# Antibody Fv variants against 5-hydroxyisourate hydrolase

The target is bacterial 5-hydroxyisourate hydrolase: MSAITTHVLDTSRGRPAAGVAVLLETRIAGGGWRVVGRGTTDDDGRLRDLLPPDFALEEGSYRLTFDAASYFAAQGTKGFYPEVSVTFVVRDAGAHYHVPLLLSPYGYTTYRGS

The starting Fv, numbered sequentially along each chain (H: heavy, L: light; target residues take no prefix): VH: QVQLQESGPGLVKPSETLSLTCTVSGFGVLFYMGHWVRQAPGKGLEWLGVIYNPDVALYNTPFTSRLTISVDTSKNQFSLKLSSVTAADTAVYYCARSGKRYIDHWGQGTLVTVSS VL: EIVLTQSPDFQSVTPKEKVTITCRASQSVSNILHWYQQKPDQSPKLLIKHAKTLESGIPSRFSGSGSGTDFTLTINSLEAEDAATYYCQQGYSPKTTFGQGTKLEIK

Folding the sequences together gives this model.
């Protein structure tokens, strides 16, 4: 199980959002971002292997970015967001972080789940 | 629908710089790694390099001094520049994408001929 | 650099035969070994990912096996349209590599 996971639900359809491309970055010295993981949500809308299982998670800021525009375009639906980015903090490098996205064409919600 | 399309000059003079652009649609270029792969006439596939993000690219060792791969997220494109070309650089050039350590989509390829 | 060596380089085959192509890696690549088909004048197409997983839309006559250093692509009952060049590719290293290719022609 990856140290950082996500789950995308399409709340406009009441279903998992499959095929959502996701980018994971970590903040580096100097204020930039470095890509540390990528993935695509499965048929259940889940992404469990964003990072290698033995990845050495470090304390710091991380950012998940979701390709909302491509997801809704594939569904034939117009949406408001070209992408959705969620920045969060890792304070305990030994913990697991689950960061789901509830996504609709003109709104989203995110939280730390379990 | 996922598509990648190479564009650029088909003829380049020796010692000049070969420049190609890959325009992608059906996905945001930042969300996947962009690859360049070439194939000389009658030969196998030769991996040239990959771009992870605007600041990070990795090149096949023989090309490190001559090759630059870049990405323009605003245009949904990534590009190749290969300097100091010779006849040995004549090939079909493919752009391609990967997400999980395998290439899942390829462009149609564009032939570049290096000739006086 | 991880070198992938395919065998054979070339094979002339008869329709409906079972065809086996091998790929040997110079060091372990775990299961991060993929197979591509390239028909004449076409782009490569992904057939098999992670040694054994058939890509969507690929006929079931194709299968893959192996792990570590030794991998096999099998075509159970060859069809005329399978005349192509086949490449293995390792994604284990950040610097990916391809095998030299195996060309199949129909007798």
């Amino acid at each position: 199980m990856s140290a950082i996971t996500t789950h995308v639900l399409d709340t406009s359809r009441g279903r998992p959002a499959a095929g959502v491309a996701v980018l994971l970055e970590t903040r580096i010295a100097g204020g930039g971002w470095r890509v540390v993981g990528r993935g695509t949500t499965d048929d259940d809308g889940r992404l469990r292997d964003l990072l290698p299982p033995d990845f050495a998670l470090e304390e710091g800021s991380y950012r998940l970015t979701f390709d909302a525009a491509s997801y809704f375009a594939a569904q034939g639906t117009k949406g408001f967001y070209p992408e959705v980015s969620v920045t969060f903090v890792v304070r305990d490098a030994g913990a697991h972080y689950h960061v789901p996205l509830l996504l609709s064409p003109y709104g989203y919600t995110t939280y730390r789940g379990s | 629908q996922v598509q990648l399309q190479e564009s650029g000059p088909g003829l380049v003079k020796p010692s000049e710089t070969l420049s190609l652009t890959c325009t992608v649609s059906g996905f945001g270029v930042l969300f996947y790694m962009g690859h360049w792969v070439r194939q000389a006439p009658g030969k196998g596939l030769e991996w040239l390099g990959v771009i992870y993000n605007p600041d990070v690219a990795l090149y096949n060792t023989p090309f490190t001094s001559r090759l630059t791969i870049s990405v323009d997220t605003s245009k949904n494109q990534f590009s190749l520049k290969l300097s100091s070309v010779t006849a040995a650089d004549t090939a079909v050039y493919y752009c391609a994408r990967s997400g999980k350590r395998y290439i899942d989509h390829w462009g149609q390829g564009t032939l570049v001929t290096v000739s006086s | 650099e991880i070198v992938l060596t395919q065998s054979p380089d070339f094979q002339s085959v008869t329709p409906k035969e079972k065809v086996t192509i091998t790929c040997r890696a110079s060091q372990s690549v775990s299961n991060i070994l993929h197979w591509y088909q390239q028909k004449p004048d076409q782009s490569p197409k992904l057939l098999i990912k992670h040694a054994k997983t058939l890509e969507s839309g690929i006929p079931s006559r194709f299968s893959g096996s192996g792990s570590g250093t030794d991998f096999t692509l099998t075509i159970n009952s060859l069809e005329a349209e399978d005349a192509a060049t086949y490449y293995c590719q390792q994604g284990y290293s950040p610097k990916t590599t391809f095998g030299q290719g195996t060309k199949l022609e129909i007798k």

All structures and binding effects here are computed predictions that only experiments could confirm.

Step 1. H:phenylalanine 27 to leucine, together with H:phenylalanine 31 to histidine, makes the modelled interaction much weaker. Both sit in CDR-H1, where H:Phe27 only grazes Asp67 and Ser70 of the target, while H:Phe31 lies against a largely nonpolar patch formed by Ala21, Val22, Leu23, Thr65, Phe66 and Asp67. The variant cannot be placed reliably on the target. A smaller, polar histidine probably suits that patch poorly, though the leucine may also contribute. The starting design remains the parent, the best so far and the basis for the next step.

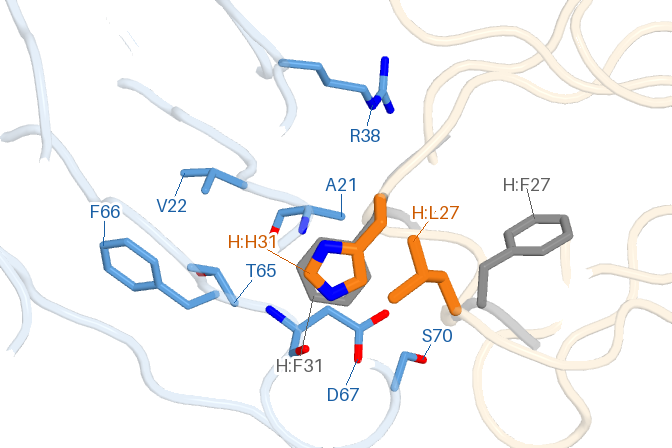
H:phenylalanine 27 to leucine and H:phenylalanine 31 to histidine, laid onto the parent's pose, with old side chains gray, new ones orange and target residues, including Ala21, Phe66 and Asp67, blue. Each close-up shows one of several predicted models, with close polar atoms joined by dashes; the text counts only contacts that most of the models share.

Step 2. With H:tyrosine 32 to methionine, the modelled interaction gets weaker, and the parent is kept. This CDR-H1 tyrosine rests against Ala21, on a strand of the target. There is no dependable pose for the methionine variant, but a flexible chain may cover that small side chain less well than a flat ring does.

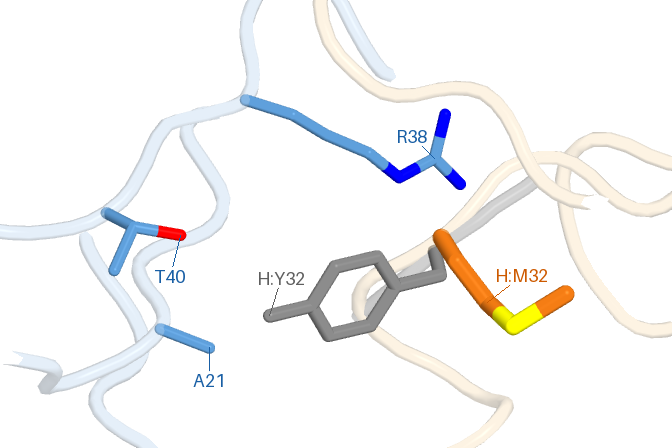
H:tyrosine 32 to methionine, shown with Ala21, Arg38 and Thr40.

Step 3. Changing H:methionine 33 to tryptophan weakens the modelled interaction sharply, so the substitution is dropped. The methionine, also in CDR-H1, only brushes Arg38, and losing so slight a contact would hardly explain the result. The variant's placement is uncertain; perhaps the bulky indole disturbs the loop that presents H:Phe31 and H:Tyr32.

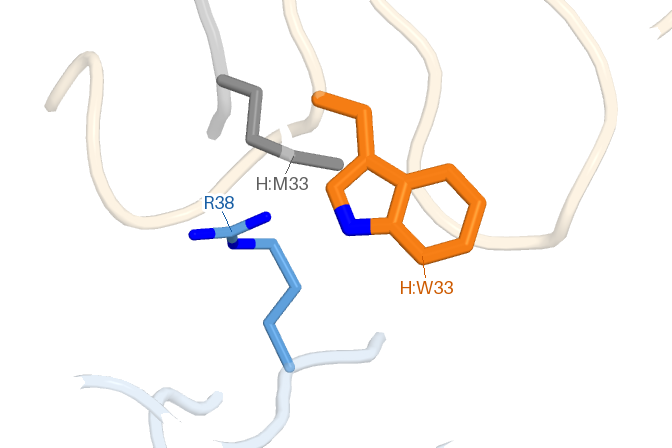
H:methionine 33 to tryptophan, shown with Arg38.

Step 4. In CDR-H3, H:glycine 99 to glutamine makes the modelled interaction much stronger. The glycine scarcely reaches Arg38, whereas the glutamine lies against Arg38 and Gly39 and hydrogen-bonds to the backbone of Gly39 and Thr40 and to the Thr40 side chain. The likely reason for the gain is that glutamine spans a gap and offers an amide, both donor and acceptor, to polar groups along this strand. This variant becomes the parent, and in its model H:Tyr32 also hydrogen-bonds to Thr40.

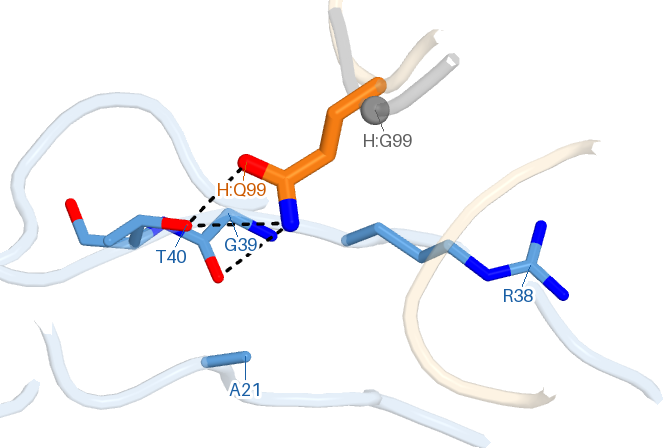
H:glycine 99 to glutamine, shown with Arg38, Gly39 and Thr40.

Step 5. When H:phenylalanine 31 to serine is combined with H:glutamine 99 to leucine, the modelled interaction becomes far weaker. No trustworthy pose emerges, so the explanation rests on what is removed. Serine is presumably too small to cover the patch around Leu23 and Phe66, and leucine has no amide to bond with Gly39 and Thr40. Either loss could be responsible, and neither substitution is kept.

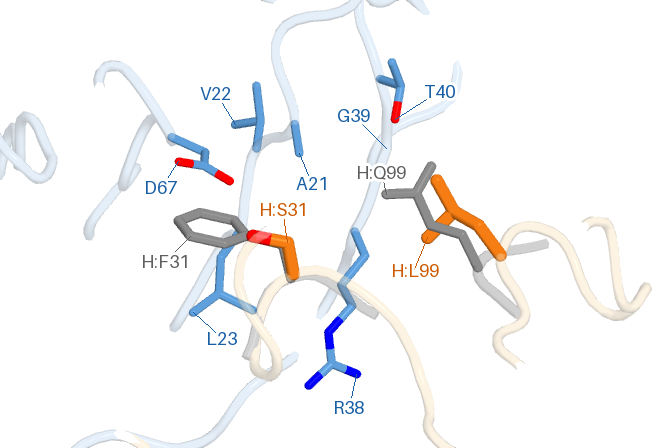
H:phenylalanine 31 to serine and H:glutamine 99 to leucine, laid onto the parent's pose with Ala21, Leu23, Gly39 and Thr40.

Step 6. Pairing H:phenylalanine 31 to aspartate with H:tyrosine 32 to serine greatly weakens the modelled interaction. The parent uses these rings to cover the nonpolar patch and to reach Thr40, and without them the binding geometry is unresolved. In the parent's pose, aspartate would bring a negative charge onto that patch, close to Asp67, and serine would probably fall short of Thr40. The parent stands.

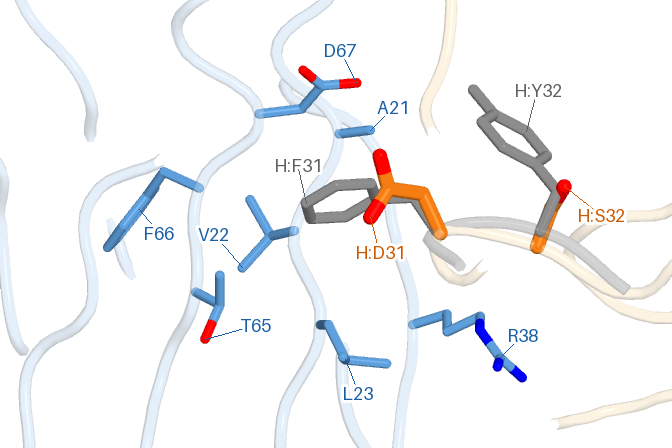
H:phenylalanine 31 to aspartate and H:tyrosine 32 to serine, laid onto the parent's pose with Ala21, Leu23, Phe66 and Asp67.

Step 7. On its own, H:tyrosine 32 to aspartate leaves the modelled interaction much weaker and is discarded. The tyrosine hydrogen-bonds to Thr40, while the aspartate variant has no reliable placement. Aspartate can accept hydrogen bonds too, but it is short and costly to strip of water, which may make it a poor replacement for a ring beside Ala21.

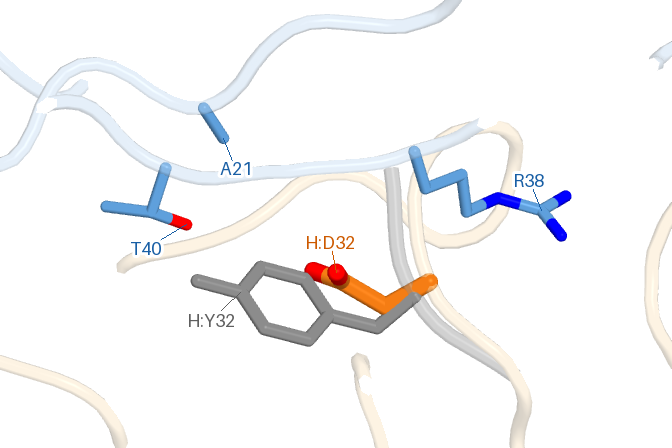
H:tyrosine 32 to aspartate, laid onto the parent's pose with Ala21, Arg38 and Thr40.

Step 8. The substitutions are H:leucine 30 to phenylalanine and H:phenylalanine 31 to arginine, and the modelled interaction gets far weaker. In the parent, H:Leu30 bonds to Arg38 through its own backbone, and H:Phe31 covers the nonpolar patch. The new contacts cannot be read with confidence. A charged guanidinium on that patch is a plausible cause, although extra bulk at H:30 cannot be excluded. The parent is unchanged.

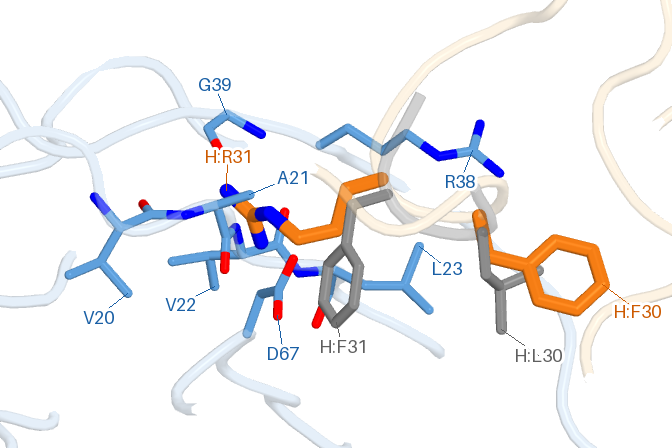
H:leucine 30 to phenylalanine and H:phenylalanine 31 to arginine, laid onto the parent's pose with Ala21, Leu23, Arg38 and Asp67.

Step 9. H:leucine 30 to alanine plus H:tyrosine 32 to histidine gives a weaker modelled interaction, and the pair is set aside. Alanine keeps the bond to Arg38, as one expects of a main-chain contact. Histidine loses the hydrogen bond to Thr40 and only skims Ala21, Arg38 and Thr40. The visible loss is therefore at H:32, where the smaller ring seems to lack reach, but trimming the leucine may carry its own cost.

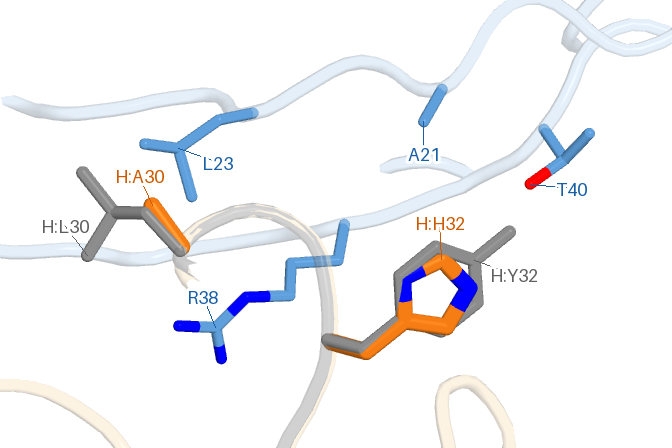
H:leucine 30 to alanine and H:tyrosine 32 to histidine, shown with Ala21, Leu23, Arg38 and Thr40.

Step 10. After H:glycine 28 to alanine, the modelled interaction is about as strong as before. The backbone of this CDR-H1 glycine hydrogen-bonds to Asp67, whereas alanine makes only glancing contact with Asp67 and Ser70. That suggests the bond contributes little overall, perhaps because water can replace it. With nothing gained, the parent keeps its glycine.

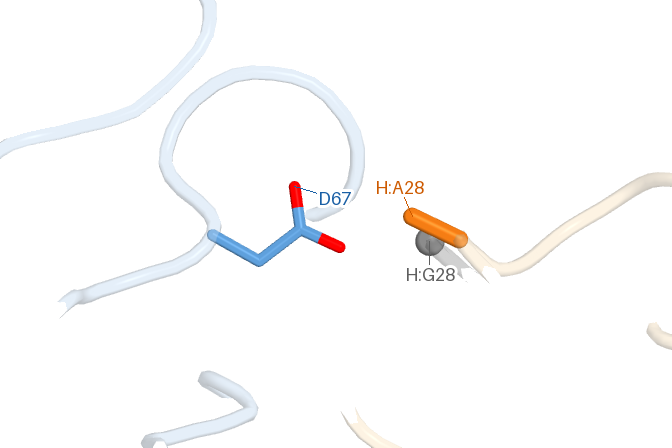
H:glycine 28 to alanine, shown with Asp67.

Step 11. With H:glycine 26 to asparagine and H:lysine 100 to glutamate, the modelled interaction weakens severely. H:Gly26 in CDR-H1 hardly meets Ser70, but H:Lys100 in CDR-H3 forms a salt bridge with Asp49 and hydrogen-bonds to the backbone of Arg38 and Asp49. The variant has no convincing pose. Glutamate would face a like charge and could not donate to backbone carbonyls, so it is the likelier cause, although it is not tested alone. Neither substitution goes forward.

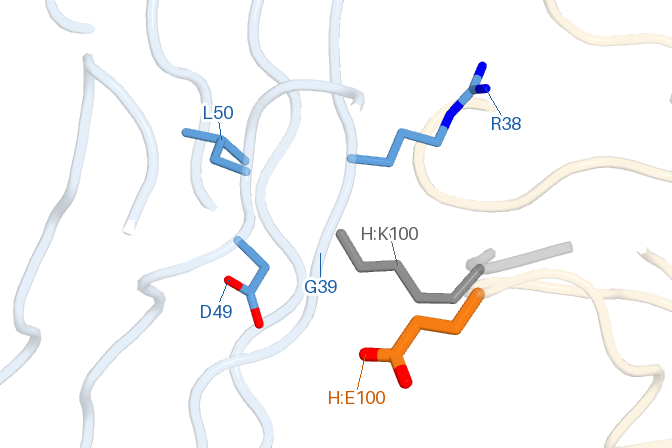
H:lysine 100 to glutamate, shown with Arg38, Gly39, Asp49 and Leu50.

Step 12. Combining H:tyrosine 32 to phenylalanine with H:leucine 58 to tyrosine strengthens the modelled interaction. Without its hydroxyl, the ring at H:32 gives up the bond to Thr40 and settles against Ala21, a suitable nonpolar partner. Position H:58, in CDR-H2, makes no lasting contact with the target as either leucine or tyrosine, so any effect there is probably indirect. The contacts do not show which substitution supplies the gain, and both pass into the new parent.

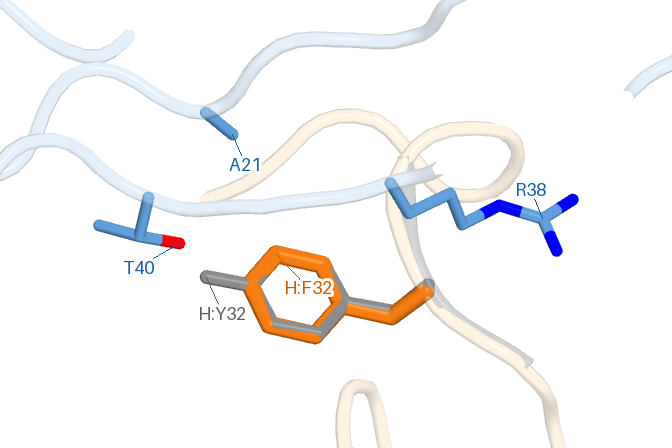
H:tyrosine 32 to phenylalanine, shown with Ala21, Arg38 and Thr40.

Step 13. H:glycine 26 to tyrosine comes with H:phenylalanine 31 to tyrosine, and the modelled interaction gets weaker. Position H:26 still only grazes Ser70, H:Tyr31 covers the same patch as the phenylalanine did, and H:Phe27 even gains contact with Ala21. These contacts do not account for the loss. Burying a hydroxyl at H:31 or removing glycine's backbone freedom at H:26 might do so. The parent stays.

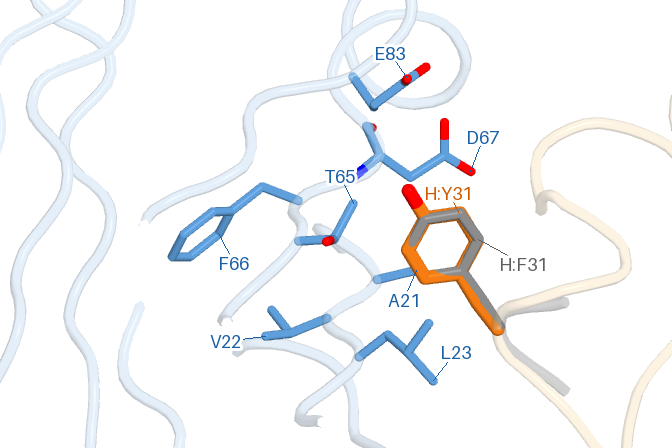
H:phenylalanine 31 to tyrosine, shown with Ala21, Val22, Leu23, Thr65, Phe66 and Asp67.

Step 14. H:asparagine 53 to serine, along with H:arginine 101 to threonine, yields a stronger modelled interaction. In CDR-H2, serine touches Val35 and Arg38 as lightly as asparagine does, and H:101 in CDR-H3 has no persistent target contact before or after. The contacts leave this gain unexplained, though smaller side chains might let the loops settle, or less positive charge might ease the approach to Arg38. The variant becomes the parent.

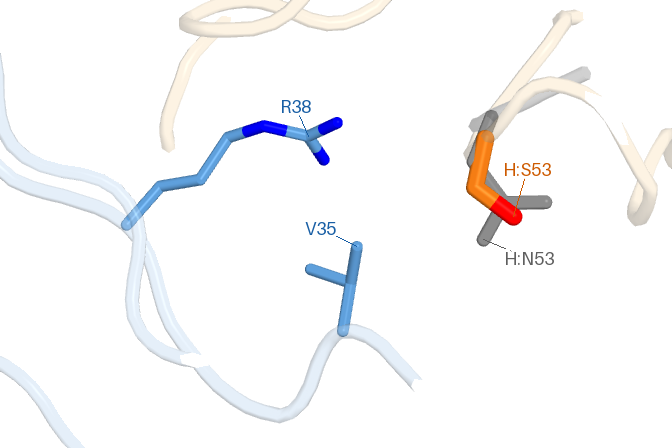
H:asparagine 53 to serine, shown with Val35 and Arg38.

Step 15. Returning H:phenylalanine 32 to tyrosine leaves the modelled interaction essentially unchanged, so the parent keeps phenylalanine. The tyrosine still rests on Ala21 and adds a hydrogen bond to Thr40, which may only repay the cost of taking its hydroxyl out of water. The tie hints that H:Tyr58 contributed in step 12, although the background has changed since then.

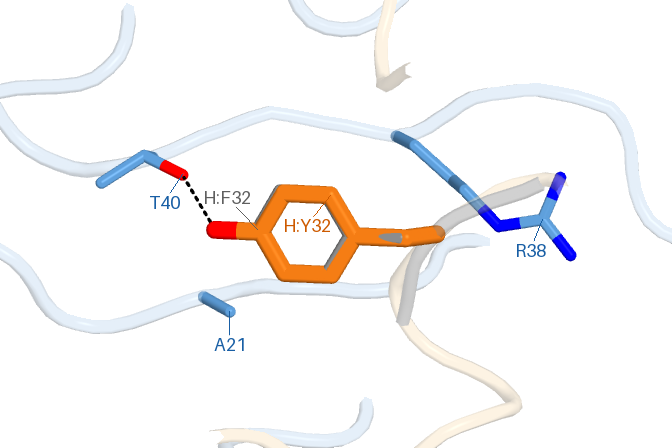
H:phenylalanine 32 to tyrosine, shown with Ala21, Arg38 and Thr40.

The best design overall is the one from step 14, whose modelled interaction is much stronger than that of the starting Fv. It carries H:Phe32, H:Ser53, H:Tyr58, H:Gln99 and H:Thr101, with the light chain unchanged.

Its sequence is: VH: QVQLQESGPGLVKPSETLSLTCTVSGFGVLFFMGHWVRQAPGKGLEWLGVIYSPDVAYYNTPFTSRLTISVDTSKNQFSLKLSSVTAADTAVYYCARSQKTYIDHWGQGTLVTVSS VL: EIVLTQSPDFQSVTPKEKVTITCRASQSVSNILHWYQQKPDQSPKLLIKHAKTLESGIPSRFSGSGSGTDFTLTINSLEAEDAATYYCQQGYSPKTTFGQGTKLEIK

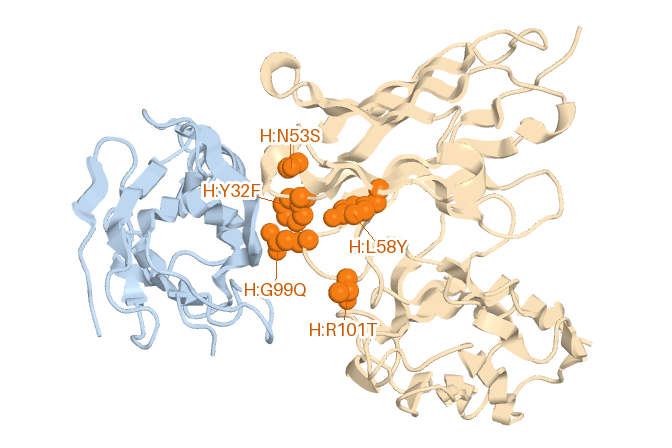
The whole final complex, with the target pale blue, the binder pale orange and the side chains that differ from the start as orange spheres.

Against this target, the predictions favor aromatic packing from CDR-H1 beside polar contacts from CDR-H3. Phenylalanine at H:31 covers the patch formed by Ala21 to Leu23 and Thr65 to Asp67; every variant replacing it fares worse, though each also carries another substitution. At H:32, phenylalanine and tyrosine serve about equally well against Ala21. Glutamine at H:99, bonding to Gly39 and Thr40, gives the one gain traceable to a single substitution, and lysine at H:100 supplies a positive partner for Asp49. The backbones of H:Leu30 and H:Tyr52 hold Arg38, the H:Tyr52 side chain engages Val35, and H:Gly28 adds an apparently dispensable bond to Asp67.

The predictions also favor keeping H:Ser53, H:Tyr58 and H:Thr101, whose individual roles are unresolved. They argue against tryptophan at H:33 and methionine or aspartate at H:32. With the caution that paired substitutions require, they also disfavor polar or charged side chains at H:31, serine or histidine at H:32, leucine at H:99 and a negative charge at H:100.